The starting design was a helical minibinder of 89 residues, set against a periplasmic heavy metal sensor from Chitinophagaceae.

Target sequence: MGFFQKLLGGNKGGGKMADLLQTLITDLNLDQNQVAKLKEAFQSFKQQRQSIKSTGGDRSQIQQARAQMTQQMMGFLNDQQKQIFAANAAKYDGILHQE

Starting binder sequence: SSAKERLLRRADDLIERIERKRRAAPEPNPKLDRTYRAARSFRQKLFEFPDAAESPLVVAQMDLYLDMLDDAIEGADDDDEDDLAAFLA

The predicted pose of the binder on its target:
């Protein structure tokens, strides 16, 4: 278990997205540049979501913005990381459906 | 370190924002309370692991985590869990 996991791993108060992103950083062993690109992708998603909500957009527009964040992430992952992501899709989906 | 001080300031800013929202709220908000505990825990962990902020990789991870807490504060009054389900689709 990496140092970051020990630092924040017992802390579930950041929500499902925080839990998912922390799990992905650990599972995929993201390097510093990839973490920075993930942060950029998340910030872009936040701006899109805010814009969609302020203009009265619907769920499908938010789903498209989230799919765009996933595609941005795939763009900076190597082949091994993509394989790990695909192999653990059920685990990541499970994090998103927690109450 | 200047990274540690910056991260502490970010955490303190989040904590203060949450405290203001909690005082203004007519009822307890479980999502906001979870985020509050997370922000306070993050702040405490910076003291428990004083060398964490010397690693640029760890600083980047902590900055992303604080970005996610920031987003959770903004969405505490919303039911945005359905929005998260499309991430893996």
């Amino acid at each position: 278990m990496g140092f970051f996991q020990k630092l924040l791993g017992g802390n579930k108060g950041g929500g499902k997205m925080a839990d998912l992103l922390q799990t992905l950083i650990t599972d995929l062993n993201l390097d510093q540049n990839q973490v920075a690109k993930l942060k950029e992708a998340f910030q872009s998603f936040k701006q899109q979501r805010q814009s969609i909500k302020s203009t009265g957009g619907d769920r499908s527009q938010i789903q498209q913005a989230r799919a765009q964040m996933t595609q941005q992430m795939m763009g900076f992952l190597n082949d091994q990381q993509k394989q790990i992501f695909a192999a653990n899709a059920a685990k990541y989906d499970g994090i998103l459906h927690q109450e | 370190s200047s990274a540690k001080e910056r991260l502490l300031r970010r955490a303190d800013d989040l904590i203060e924002r949450i405290e203001r929202k909690r005082r203004a709220a007519p009822e307890p908000n479980p999502k906001l309370d979870r985020t509050y505990r997370a922000a306070r825990s993050f702040r405490q962990k910076l003291f428990e692991f004083p060398d964490a902020a010397e690693s640029p990789l760890v600083v980047a991870q902590m900055d992303l985590y604080l970005d996610m807490l920031d987003d959770a504060i903004e969405g505490a009054d919303d039911d945005d869990e359905d929005d998260l389900a499309a991430f893996l689709a």

All the structures and binding changes described here were predicted by computation, and none was observed in an experiment.

The binder laid its third helix across the target's helices. Binder Q61, L64, Y65 and M68 faced a largely hydrophobic surface that included target F4, L8, L21, I25, L38 and F42, while binder D67 and D71 formed salt bridges with target K39 and R49. The second helix and the loop after it covered target F3, L7, L8 and G13. At the binder's C-terminal end, L84, F87 and L88 reached a further patch around target R66, M69, F85 and L96. Each mutant was compared with its parent, the best design up to that point.

When Y65L+L69D was introduced into the starting design, predicted binding declined. Binder Y65 had rested against target L8 and Q22 and hydrogen-bonded to N11, while binder L69 grazed G13 and G14. The mutant could not be placed reliably on the target. Leucine lacks tyrosine's reach and hydroxyl, and aspartate brings a charge to the edge of the interface, so either substitution could have been responsible.

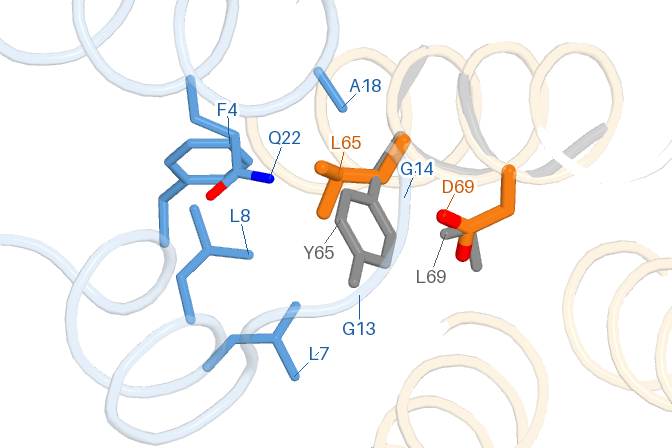
Y65L+L69D near target L8, G13, G14 and Q22, with old side chains gray, new ones orange and target residues blue. Here and below, any dashes link polar atoms that lie close in one sampled model; the text follows the consensus of the predictions, so the two can differ.

With D80E applied, predicted binding was maintained. Binder D80, in a loop, had only brushed target R49, and the glutamate made no lasting contact. Binder L88 also lost touch with target D93. Exchanging one acid for another at so peripheral a site seemed to matter little, and the parent was kept.

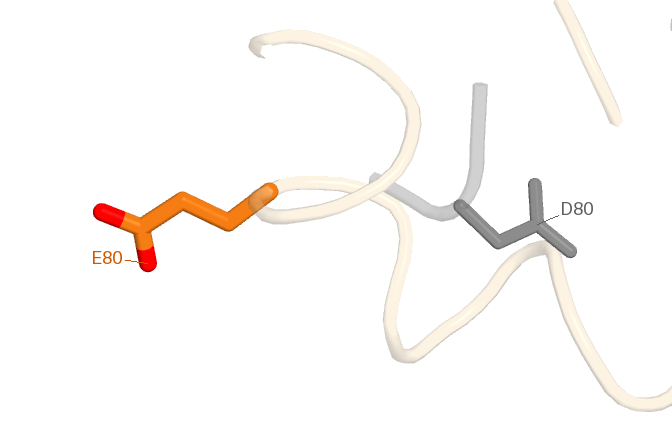
D80E, with the old binder laid onto the new pose and no target residue near enough to draw.

Carrying M62Y, the design was predicted to be a weaker binder than the parent. Binder M62, in helix 3, had lain against target L7, and with tyrosine there no dependable binding pose emerged. Methionine can bend to fit between its neighbours, whereas a rigid ring with a polar tip may have been hard to accommodate.

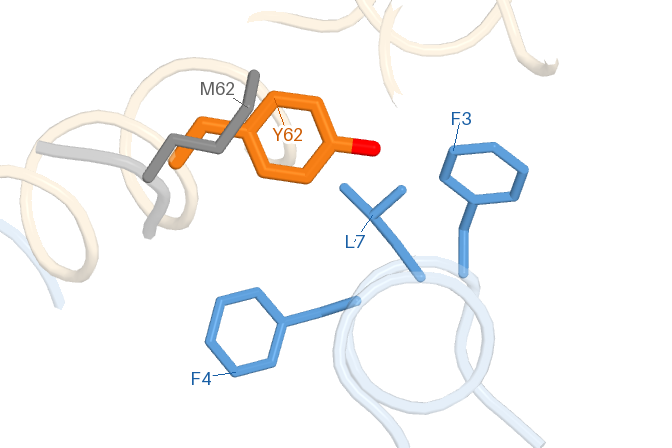
M62Y beside target F3, F4 and L7.

Following L88M, the binder was expected to bind about as strongly as before. Binder L88 had touched target F85, Y92, D93 and L96, but methionine settled on none of them. Binder L84 also left target L96, and binder F87 lost its contact with M69 and its backbone hydrogen bond to T70. That so much could go at no apparent cost suggested that this arrangement of the tail contributed little. The parent stayed.

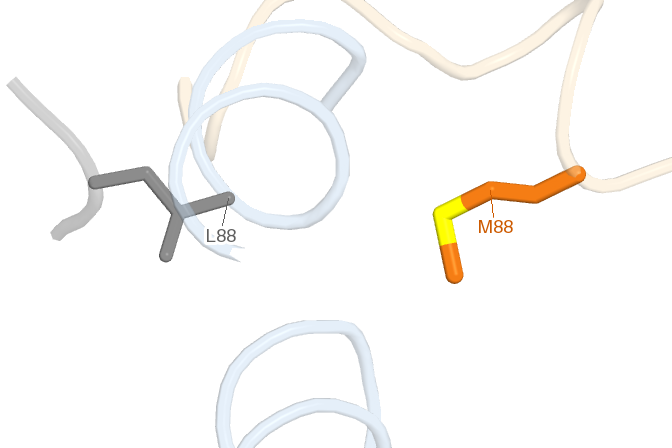
L88M, with the old binder laid onto the new pose and no target residue within drawing range.

D83E+L88P brought a gain in predicted affinity and became the new parent. Binder D83, in helix 4, had touched target I62 and made a backbone hydrogen bond to R66. Neither E83 nor P88 held a steady contact, and binder L84 and F87 gave up the same interactions as in the previous mutant. The contacts therefore did not explain the gain, and neither substitution could be credited alone.

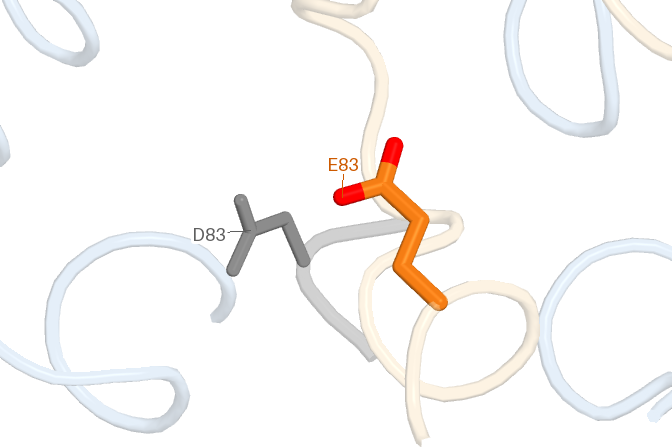
D83E, with the old binder laid onto the new pose and no target residue close enough to show.

Carrying P56G, the binder was predicted to attach more firmly, and the substitution was retained. Proline and glycine alike only skimmed target Q32 from the beginning of helix 3. The differences lay elsewhere: binder Y65 gained contact with target F4, and binder E81 formed a salt bridge with R49. Freeing the backbone from proline's ring may have let the helix settle better.

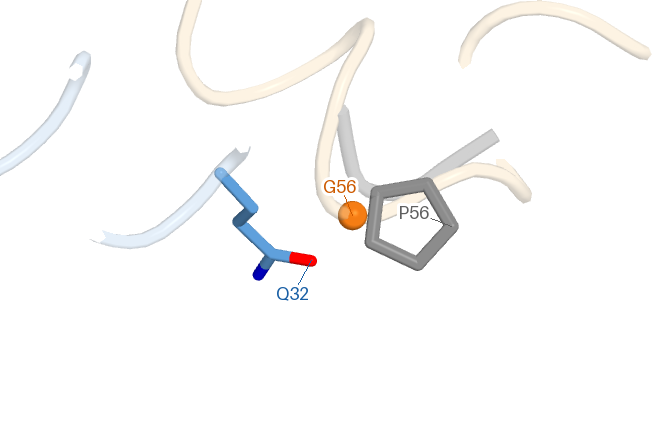
P56G next to target Q32.

When R37W+A38L+L64S+F87L was introduced, predicted binding fell sharply, and no reliable pose remained. Binder R37 had made no steady contact, A38 had sat against target G13, L64 against V35, L38 and K39, and F87 against R59 and Q63. Serine at 64 would remove hydrophobic bulk, and leucine at 38 might crowd a close approach to the target's backbone, but these effects could not be separated.

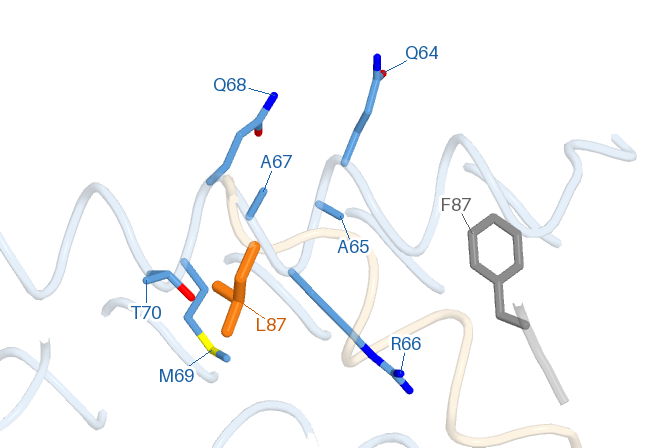
F87L, with the mutant laid onto the parent's pose, near target R66, A67, M69 and T70.

With E81L+F87S applied, predicted binding was essentially unchanged, and the parent stood. Leucine at binder position 81 gave up the salt bridge to target R49 and merely grazed K53. Serine at 87 traded phenylalanine's packing on target R59 and Q63 for glancing contacts with those residues and H97, and binder L84 came away from R66. Again the C-terminal region appeared tolerant.

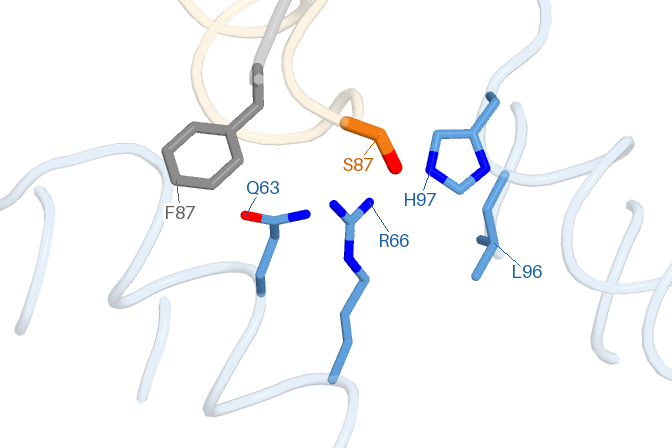
F87S, with the old binder laid onto the new pose, near target Q63, R66, L96 and H97.

Carrying R34K+D71E, the design was computed to be a weaker binder than the parent. Binder K34 packed on target G13, which the arginine had hardly reached. Binder E71 kept the aspartate's contacts with target F42 and K46 and its salt bridge to R49, although binder E81 lost its own bridge to R49. Since the previous mutant had shed that bridge without penalty, the contacts offered no clear explanation.

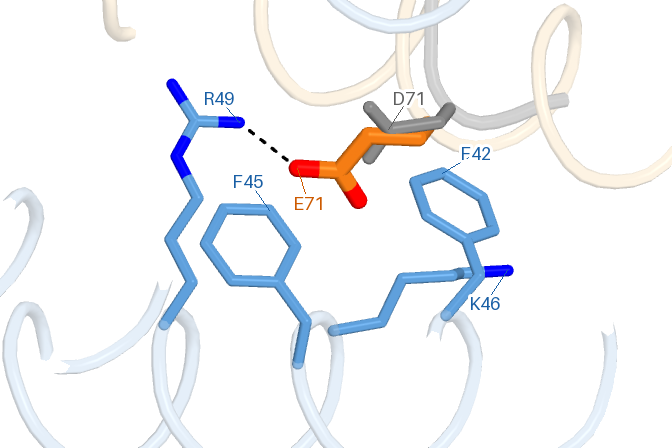
D71E among target F42, F45, K46 and R49.

Following L64F, the binder was predicted to bind more strongly, and this mutant became the parent. Leucine had touched target V35, L38 and K39. Phenylalanine kept L38 and K39, left V35, and extended to L21, I25 and F42. The larger ring probably filled this hydrophobic pocket more completely, outweighing the lost contacts of binder Y65, D67 and L84 with target F4, F42 and R66, respectively.

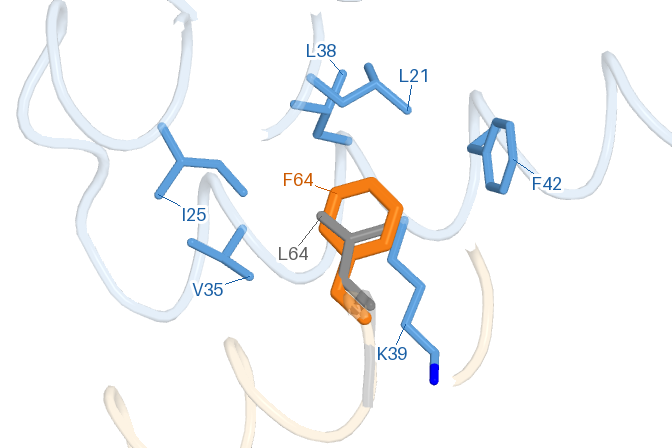
L64F among target L21, I25, V35, L38, K39 and F42.

L57K registered a large loss of predicted affinity. Binder L57, early in helix 3, had lain against target D31 and Q32. Lysine formed no salt bridge with D31 and only brushed N29 and L30, while binder F64 lost contact with target L21. The leucine may have helped seat the whole helix, which shows that a polar target surface can still call for a nonpolar partner.

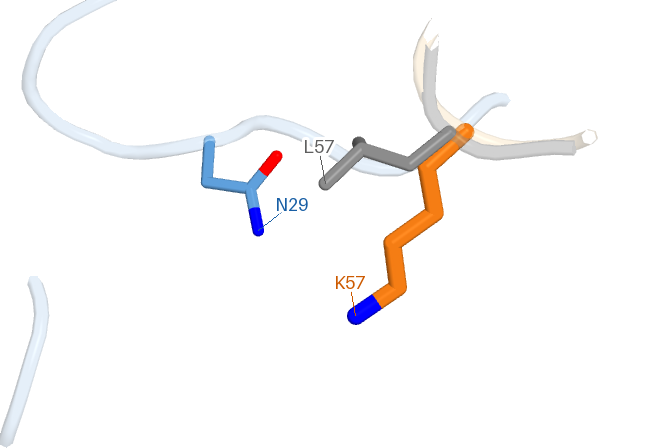
L57K, with the old binder laid onto the new pose, near target N29.

Carrying D63S+M68D+D80E+E83R, the binder was expected to attach far less firmly, and it had no trustworthy pose. Binder M68 had packed against target A18, L21 and Q22, so burying an aspartate there was a plausible cause. However, E83R also set a positive charge where the binder had touched target R59, and D63S removed an acid near K39. D80E, at a position now grazing target R59 and I62, had been neutral in an earlier parent.

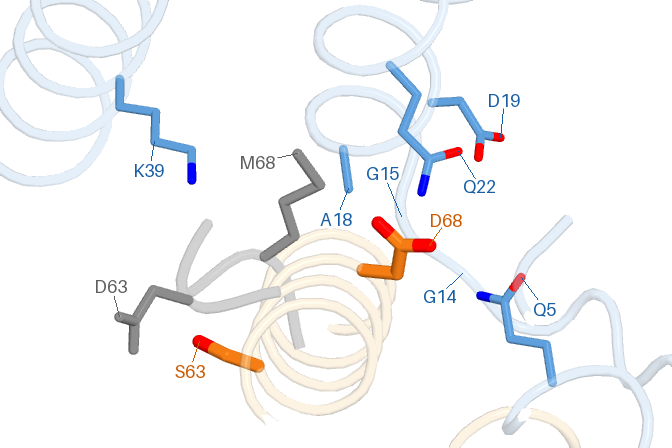
M68D and D63S, with target residues including A18, Q22 and K39.

When A60G was introduced, predicted binding dropped steeply. Binder A60 had only lightly touched target Q32 and V35, and glycine still grazed V35. Binder Q61 gained contact with V35, but binder F42 and M62 came away from target L7 and F3. Glycine had been favorable at the start of this helix, yet a turn further in it may have destabilized the helix and disturbed the packing around it.

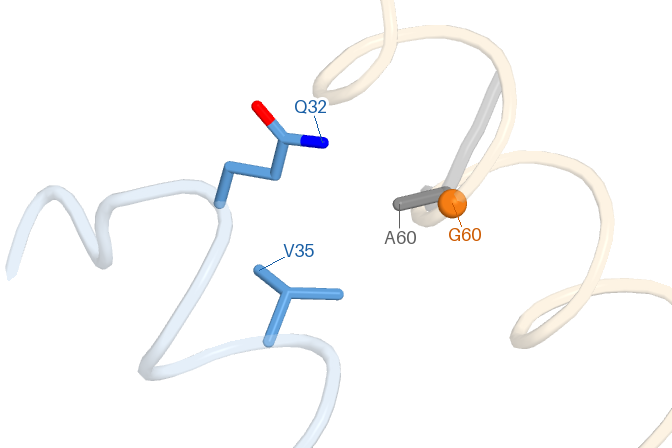
A60G beside target Q32 and V35.

With A60V+A72E+E81Q+D82S applied, predicted binding was greatly reduced. Binder V60 packed on target V35, E72 shifted from alanine's contact with G14 to G15 and hydrogen-bonded to the backbone of A18, Q81 exchanged E99 for a hydrogen bond to R49, and S82 grazed R59 instead of K16. Other contacts formed with target F4 and K6, while binder T35 lost its hydrogen bond to G13 and binder L57 left D31. New contacts were thus no guarantee of a better fit, and no single cause could be identified.

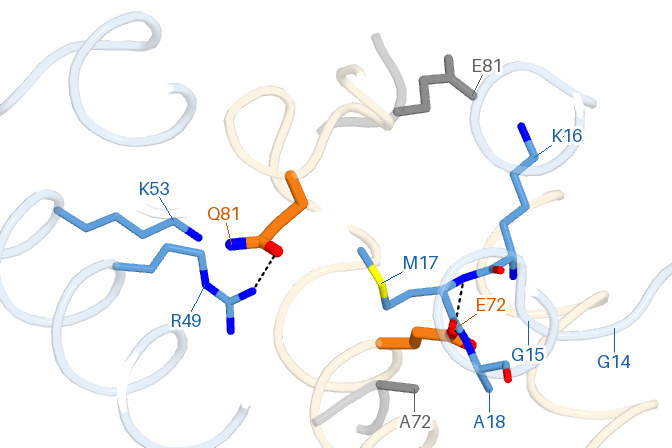
A72E and E81Q, with target G14, G15, A18, R49 and K53 among the residues drawn.

Carrying L57Y, the design was predicted to be a much weaker binder than the parent. Tyrosine kept leucine's contacts with target D31 and Q32 and added a hydrogen bond to the backbone of L30. Binder A38 and F87 gained contacts with target G13 and L96, but binder Q61 lost I25. The local contacts did not account for so large a decline. Taken with L57K, it suggested that longer, polar-tipped side chains here unsettle helix 3.

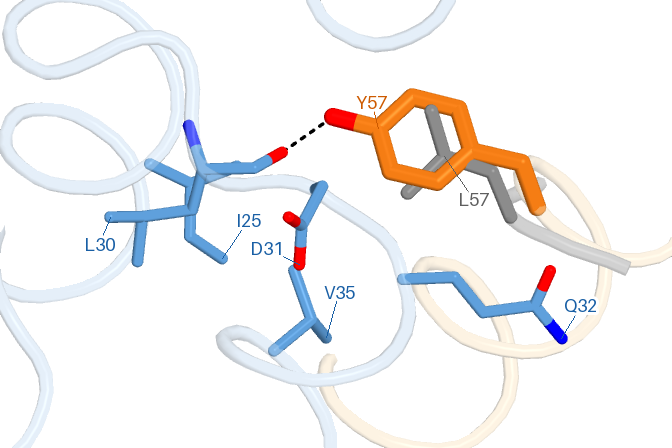
L57Y near target I25, L30, D31, Q32 and V35.

Following F64Q, the binder was expected to bind far more weakly. Binder F64 had occupied the pocket lined by target L21, I25, L38, K39 and F42, and the glutamine mutant could not be placed with confidence. An amide in such nonpolar surroundings would probably shed its water without finding hydrogen-bond partners in return.

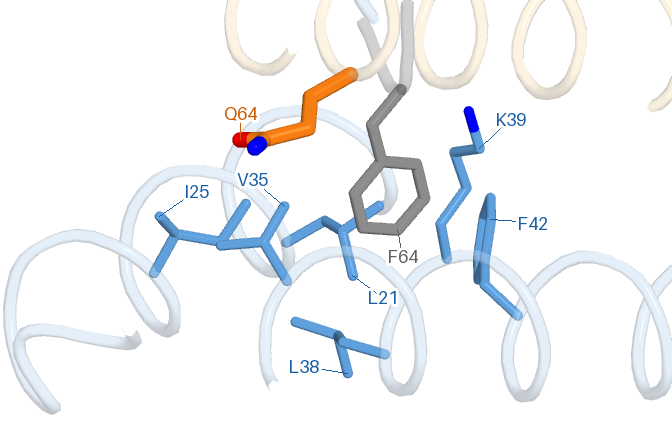
F64Q among target L21, I25, V35, L38, K39 and F42.

F64W+D71L showed a large loss of predicted affinity and yielded no convincing pose. Tryptophan may have been too big for the pocket that binder F64 had filled. Leucine at binder position 71 could not reproduce the aspartate's salt bridge to target R49 and was a poorer match for neighbouring K46. Either change might have sufficed.

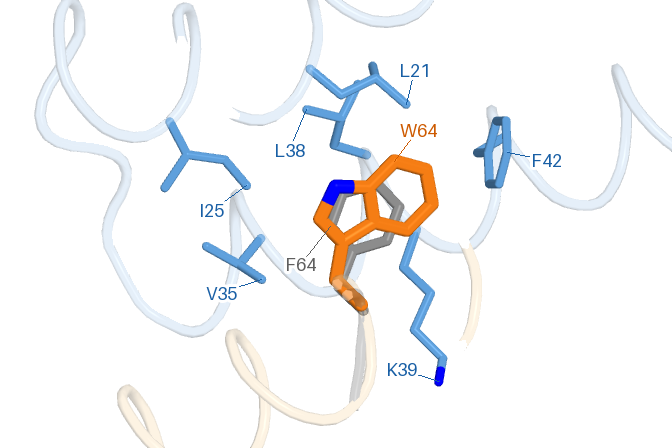
F64W, with the mutant laid onto the parent's pose, among target L21, I25, L38 and F42.

Carrying Q61H+D67A+M68I+A89V, the binder was predicted to attach more firmly, and all four substitutions were kept. Binder H61 retained glutamine's contacts with target F4 and I25 and added L21 and Q22. Binder I68 held A18 and L21, exchanging Q22 for M17 and F42, and the previously unengaged last residue, now V89, touched target A89. Binder A67 gave up the salt bridge to K39 and the hydrogen bond to Q43, though binder D63 now met K39. Among the other shifts, binder F64 lost I25. Broader packing along helix 3 may explain the gain, but no substitution was tested alone.

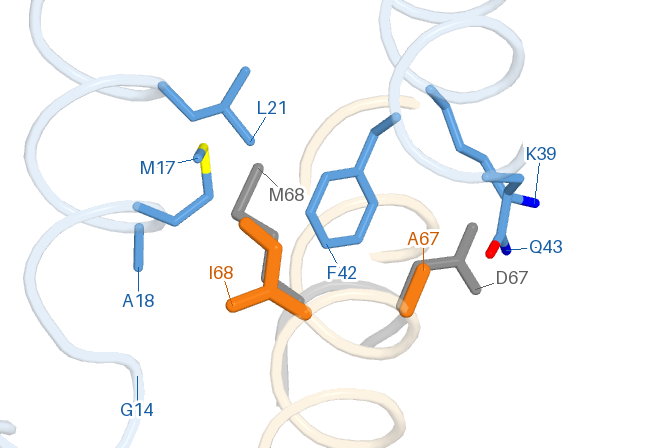
M68I and D67A near target M17, A18, L21, K39, F42 and Q43.

This last mutant was the best design overall, with a confidently modelled interface and far better predicted binding than the start. It carried P56G+Q61H+L64F+D67A+M68I+D83E+L88P+A89V.

Final binder sequence: SSAKERLLRRADDLIERIERKRRAAPEPNPKLDRTYRAARSFRQKLFEFPDAAESGLVVAHMDFYLAILDDAIEGADDDDEDELAAFPV

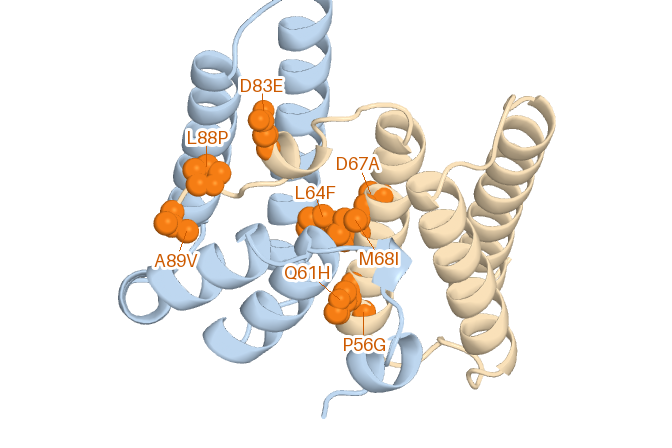
The final complex, with the target pale blue, the binder pale orange and the side chains that differ from the start as orange spheres.

Against this target, the predictions favored a well-seated helix 3 presenting nonpolar side chains to the surface around target F4, L7, L21, L38 and F42. Binder position 64 did best with phenylalanine, ahead of leucine and far ahead of glutamine. Position 62 preferred methionine to tyrosine, position 57 leucine to lysine or tyrosine, and position 60 alanine to glycine, whereas glycine suited position 56. Histidine at 61, tyrosine at 65 and isoleucine at 68 completed the packing, although their separate contributions were not established.

Around this core, the best model paired binder acids with the target's basic residues: D63 with K39, D70 and E74 with K46, D71 with R49, D78 and D80 with K53, and E83 with R59. Some salt bridges appeared dispensable, and the C-terminal tail tolerated considerable change. The predictions argued chiefly against polar or charged side chains in the hydrophobic core, added bulk at 57 or 62, and glycine within the body of the main binding helix.